User: The target is a YabP family protein from Eubacteriales.

Target sequence: MFGKSKRPKDTMSVKDMTRLDKRPLKYVTMRDPETYKEVRLGENGAVNIMDGDFVLVCLGRDVMRCDLSEVRVGELMNLSGITVKGIDKGTSKEMSVIAYFADKF

Starting binder: PERLFKVHMRIKNPKGGVVRLESEVTEKELDELIKAFLDFNKPRAERDPKFAKRVLKLIKKQRKRGKLNFVFVN

Folding the sequences together gives this model.
Amino acid sequence: MFGKSKRPKDTMSVKDMTRLDKRPLKYVTMRDPETYKEVRLGENGAVNIMDGDFVLVCLGRDVMRCDLSEVRVGELMNLSGITVKGIDKGTSKEMSVIAYFADKF
Amino acid sequence: PERLFKVHMRIKNPKGGVVRLESEVTEKELDELIKAFLDFNKPRAERDPKFAKRVLKLIKKQRKRGKLNFVFVN
Repeated sequence: MFGKSKRPKDTMSVKDMTRLDKRPLKYVTMRDPETYKEVRLGENGAVNIMDGDFVLVCLGRDVMRCDLSEVRVGELMNLSGITVKGIDKGTSKEMSVIAYFADKF
Repeated sequence: PERLFKVHMRIKNPKGGVVRLESEVTEKELDELIKAFLDFNKPRAERDPKFAKRVLKLIKKQRKRGKLNFVFVN
């Protein structure tokens, strides 16, 4: 039963992330590095798990696309959303965002 | 030296909007934050046992890891 140690404990496994497929998002945010305010990157979206990628989509456009095996996804403690950190394939730069679920808990 | 816990907090800015802050806190300060978080979520926890159970489990998991993602806005 031992041997799973590649991901930090506070992140989702690939299996758990796959269960997020098609879950609706009301918006995706990042933090403004100067003011610390949340800045919306997109609204009215969904999580898509496809072709080995973890994708945050808003209004039909990829806001963030990461290799599913490398992306780190955590949970907000009030279950309102997920933290997503990884290298975005579109820009080849690391991104750190929060995606908020559209459904009310 | 005391163990420090990394906390990430989403809170309402008094001047409008929401901010995300990161800090390191002692265990005593963390316990105070957990209590405040539980008080903040008490109405929902009372009406939704599945939410209450999952929140408590997640608090325990993140406390053990030493990195907690608090939300103090609705």

Expert: All structures and binding effects here come from computation, not measurement.

User: Estimate whether changing the binder's R to A at position 54 improves, impairs or maintains binding.

Expert: It likely improves binding, so this variant becomes the running best. In the binder's second helix, arginine lies against target L79, whereas alanine meets target F105. A small nonpolar group may suit this hydrophobic patch better than a long, charged one.

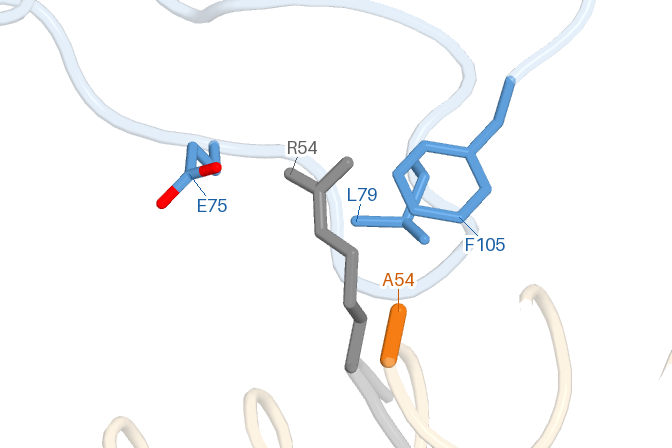
R to A at position 54, with the old side chain gray, the new one orange, and target E75, L79 and F105 blue. Dashes in these pictures mark polar contacts in a single prediction; the description keeps to bonds found in a majority of the models.

User: Tell me whether R to K at position 20, A to R at 54, Q to V at 62 and R to N at 65 together affect binding.

Expert: They seem to: predicted binding weakens greatly, and the running best stands. Beforehand, binder R20 forms a salt bridge with target E38, while binder Q62 and R65 hydrogen-bond to the target's backbone. Losing these links may matter, but no reliable binding arrangement emerges to show it.

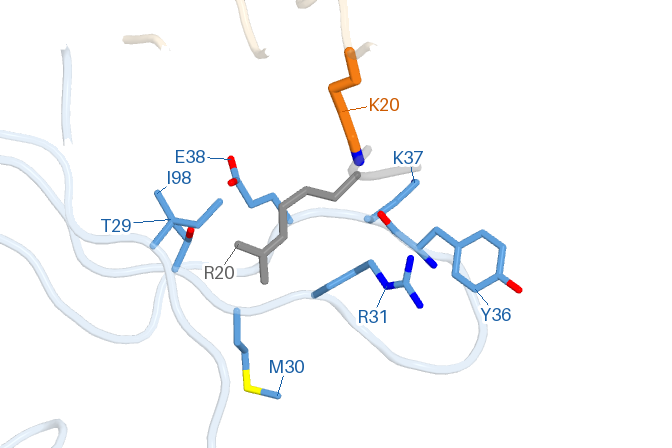
R to K at position 20, overlaid on the earlier pose near target R31, E38 and I98.

User: Is it favourable to combine R to G at position 20, L to M at 21, N to H at 69 and V to G at 71?

Expert: No, the prediction is strongly unfavourable, so the edits are dropped. Binder L21 ordinarily touches target Y36, and binder V71 covers target L76 and N78. The new contacts are uncertain, but two glycines could both remove packing and destabilise the binder's strands.

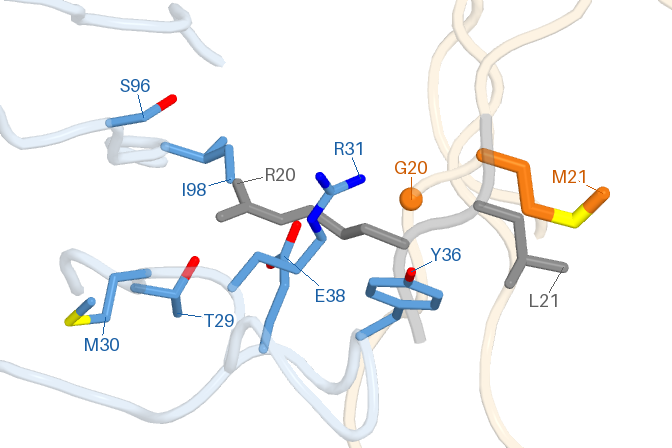
R to G at position 20 and L to M at 21, near target R31, Y36 and E38.

User: Do R to K at position 20, A to L at 54, Q to I at 62 and L to F at 68 tighten or loosen the modelled complex?

Expert: They loosen the modelled complex greatly and are set aside. In the running best, binder Q62 and L68 both touch target M77. Reshaping them might spoil that fit, but the variant cannot be placed reliably, and no single edit can be blamed.

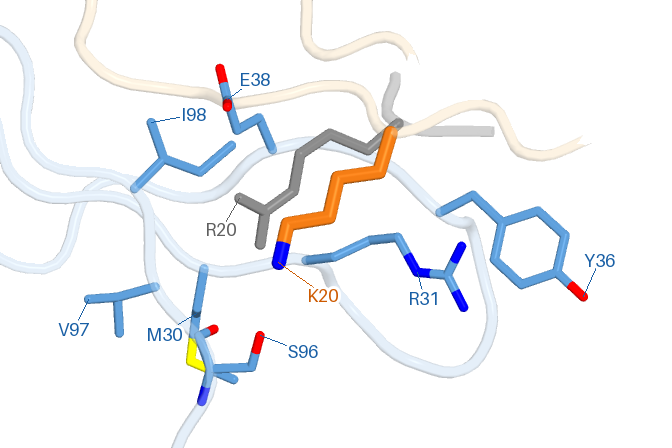
R to K at position 20, superimposed on the earlier pose beside target M30, R31 and E38.

User: Does R to H at position 10 impair binding?

Expert: Yes, predicted binding is impaired, so arginine stays. From the first strand, it contacts target I98 and hydrogen-bonds to target Y100. The shorter histidine touches target L76 instead, apparently too little compensation, even with a new salt bridge from binder E22 to target R31.

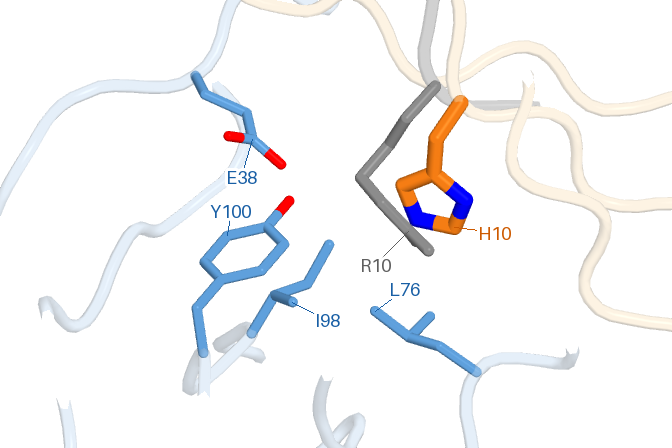
R to H at position 10, with target L76, I98 and Y100.

User: Estimate what L to F at position 58 does to binding.

Expert: It likely impairs binding severely, so leucine remains. This second-helix residue nestles against target E75 and M77. Phenylalanine yields no dependable placement, perhaps because its rigid ring is too bulky there.

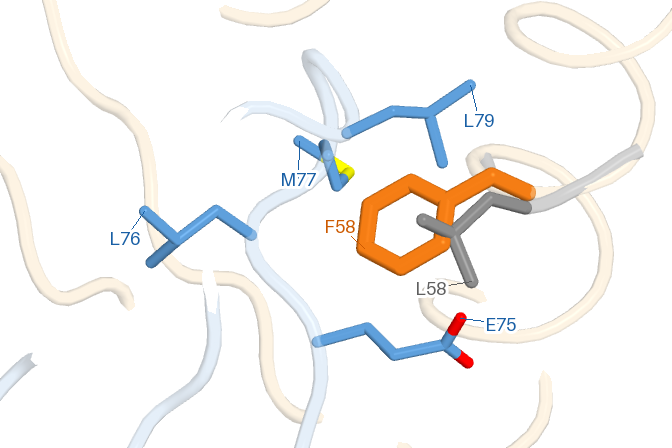
L to F at position 58, overlaid on the earlier pose near target E75, M77 and L79.

User: Tell me whether V to R at position 19 affects binding.

Expert: It seems to: predicted binding weakens, and valine is kept. On the second strand, valine touches target Y36 and K37, while arginine retains only Y36. Its positive charge may be unwelcome beside that lysine.

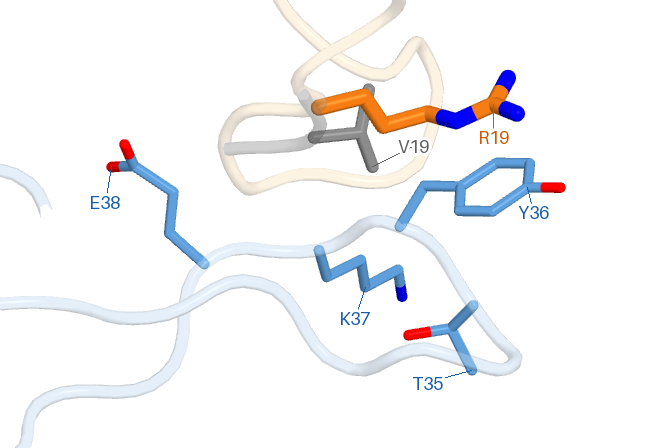
V to R at position 19, beside target Y36 and K37.

User: Is N to R at position 13 a favourable change?

Expert: No, it is predicted to be unfavourable and is discarded. The first-strand asparagine only grazes target K37, and arginine makes no lasting contact. These sparse contacts do not explain the decline.

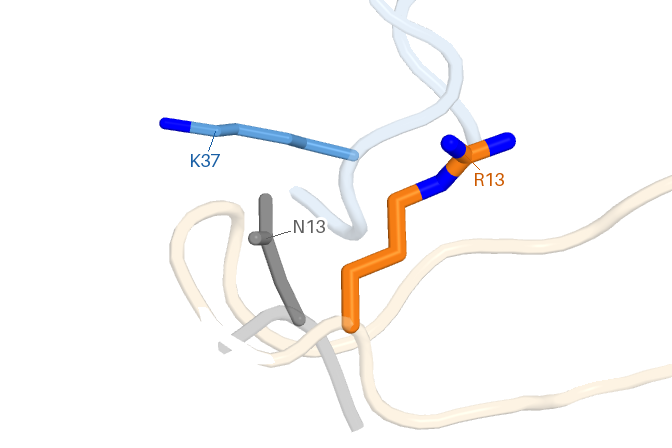
N to R at position 13, with target K37.

User: In the model, does R to W at position 20 tighten or loosen the complex?

Expert: It tightens the modelled complex greatly, giving a new running best. Tryptophan gives up the salt bridge to target E38 and several other contacts, but still rests against target R31, where an aromatic ring could suit the positive charge. Elsewhere, binder K6 and K61 gain salt bridges to target D10 and D16, respectively, so the benefit may be partly indirect.

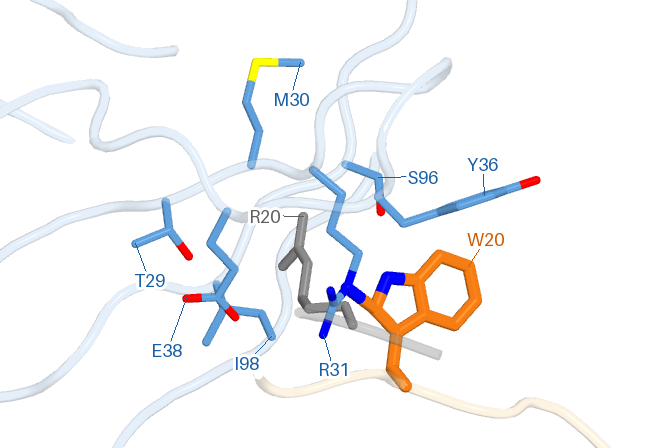
R to W at position 20, near target R31, E38 and I98.

User: Does F to W at position 51 impair binding?

Expert: No, it improves predicted binding and is carried forward. In the second helix, phenylalanine contacts target L79 and F105. Tryptophan keeps F105 and trades L79 for target N78, hydrogen-bonding to its backbone. The ring's NH, which phenylalanine lacks, plausibly explains the gain.

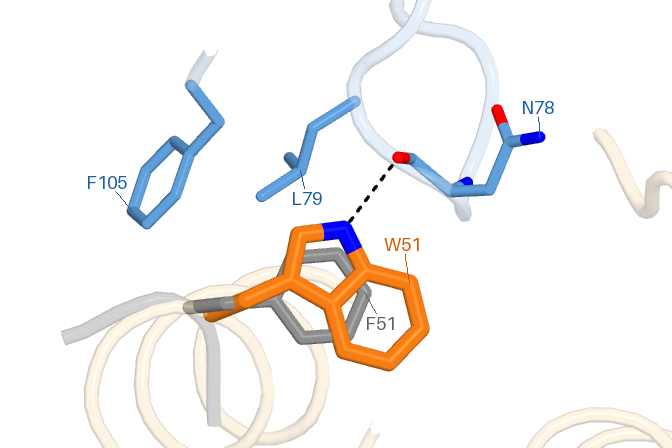
F to W at position 51, with target N78, L79 and F105.

User: Estimate the combined effect of V to Y at position 19, K to F at 50, K to T at 67 and F to V at 70.

Expert: They likely impair binding, so none is kept. Each position retains its target partners, including M77 for binder V70. However, the salt bridges to target D10 and D16 disappear, as does a hydrogen bond from binder Q62 to target E75, possibly outweighing new contacts with target K9 and E38.

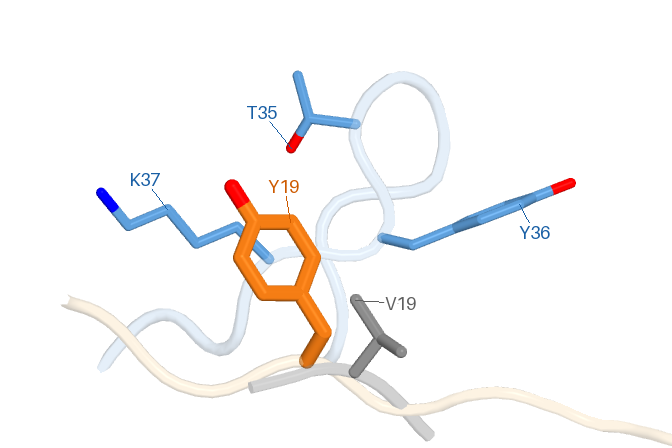
V to Y at position 19, beside target T35, Y36 and K37.

User: Tell me whether A to R at position 54 affects binding on its own.

Expert: It seems to: modelled binding weakens, so alanine stays. Arginine reaches target L79 as well as F105, but binder K6 loses its salt bridge and binder Q62 a hydrogen bond. Despite gains elsewhere, this again suggests that a long, charged residue fits poorly here.

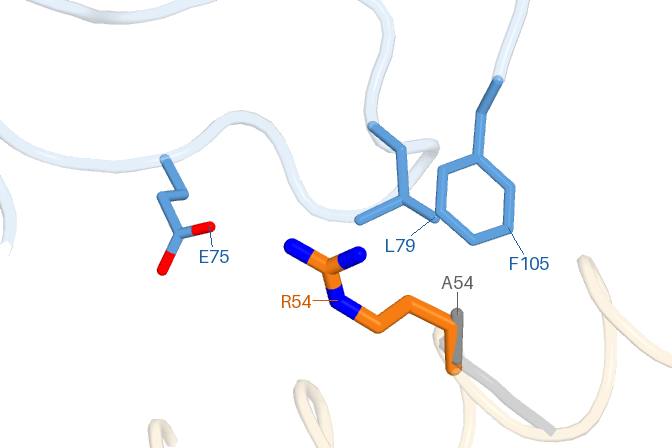
A to R at position 54, near target E75, L79 and F105.

User: Are G to I at position 16, V to Y at 19, W to N at 51 and K to H at 67 favourable together?

Expert: No, they are computed to be highly unfavourable, and the running best is unchanged. Binder N51 merely brushes target N78, L79 and F105, without tryptophan's hydrogen bond, and position 19 loses target K37. The other two positions keep their contacts. Removing the large ring probably contributes, though it is not tested alone.

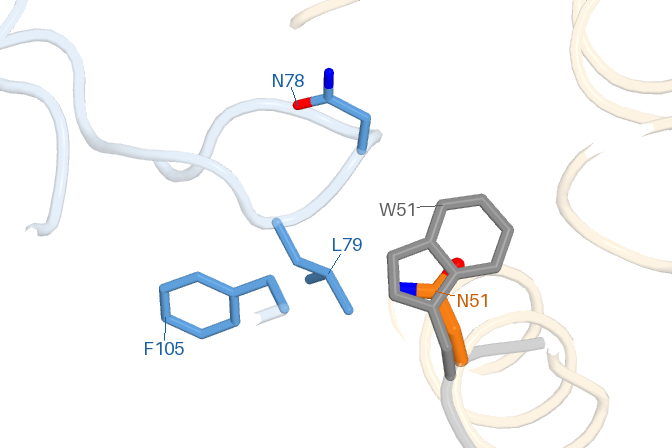
W to N at position 51, with target N78, L79 and F105.

User: Do R to F at position 10, K to S at 15, W to K at 20 and D to E at 48 tighten or loosen the complex?

Expert: They tighten the modelled complex, and all four enter the running best. Position 10 exchanges polar links to target E38 and Y100 for packing against target L76, T83 and I98, a largely nonpolar surface that should suit phenylalanine. Binder K20 only skims target R31, and binder loop residues S15 and E48 make no persistent contact. Binder F10 is a plausible contributor, but its effect is not isolated.

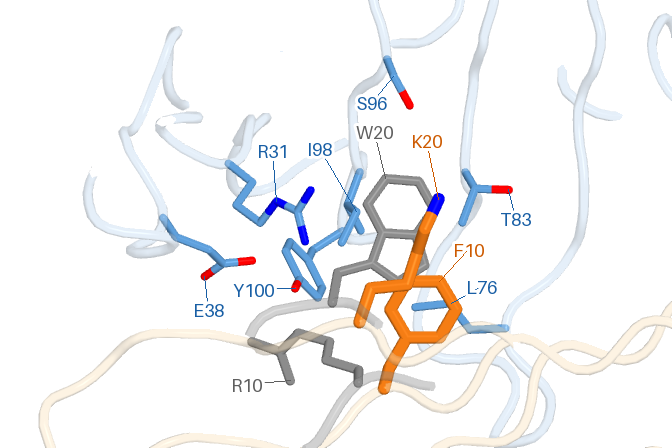
R to F at position 10 and W to K at 20, with target R31, L76, T83 and I98.

User: Do V to G at position 18, K to T at 61, L to E at 68 and N to D at 69 impair binding?

Expert: Yes, predicted binding is badly impaired, and the edits are rejected. Position 18 loses target E38, position 61 its salt bridge, and positions 68 and 69 their hold on target M77. The binder shifts, and its D69 pairs with target K85. Placing two negative charges near the nonpolar methionine may encourage that move.

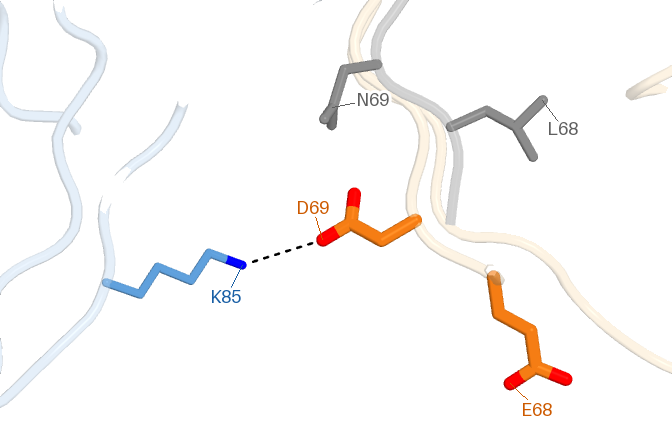
N to D at position 69 and L to E at 68, with target K85 and the old binder overlaid on the new pose.

User: Estimate how F to Q at position 10, A to Y at 54, Q to H at 62 and L to M at 68 change binding.

Expert: They likely impair it greatly and are not retained. Binder Q10 keeps target I98 but loses L76 and T83, while binder H62 lacks the hydrogen bond to target E75's backbone. Positions 54 and 68 keep their partners. Reduced packing and the lost salt bridges to target D10 and D16 may share the blame.

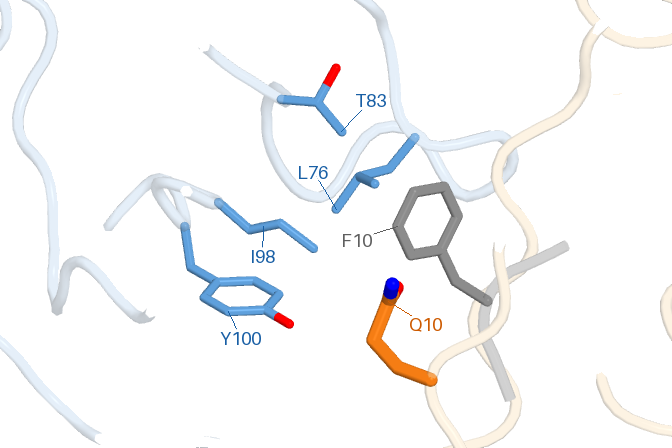
F to Q at position 10, near target L76, T83 and I98.

User: Which design is best overall?

Expert: The best carries F10, S15, K20, E48, W51 and A54. It is predicted to bind far better than the start, with a confidently modelled interface.

Its sequence: PERLFKVHMFIKNPSGGVVKLESEVTEKELDELIKAFLDFNKPRAEREPKWAKAVLKLIKKQRKRGKLNFVFVN

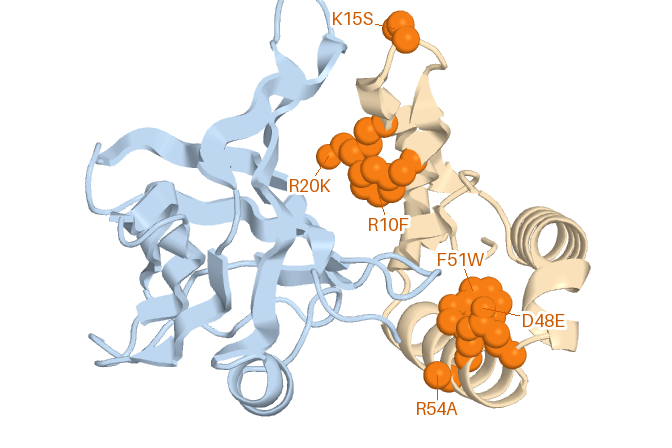
The final complex, with the target pale blue, the binder pale orange and side chains that differ from the start as orange spheres.

User: What does this target want from a binder?

Expert: The predictions favour hydrophobic side chains around target M77, supplied by binder F37, L58, I59, L68 and F70, with binder Q62 and N69 hydrogen-bonding to the nearby target backbone. They prefer tryptophan at binder position 51 and alanine over arginine at 54, both facing target F105.

The best design also has an aromatic ring at position 10, and lysines at 6 and 61 opposite target D10 and D16, though these are not tested separately. At position 20, tryptophan far outperforms arginine as a single edit, yet lysine can be accommodated in combination.

The predictions discourage phenylalanine at binder position 58, histidine at 10, and arginine at 13, 19 or 54. Less certainly, the combined edits argue against new glycines in the contacting strands and acidic residues at 68 and 69.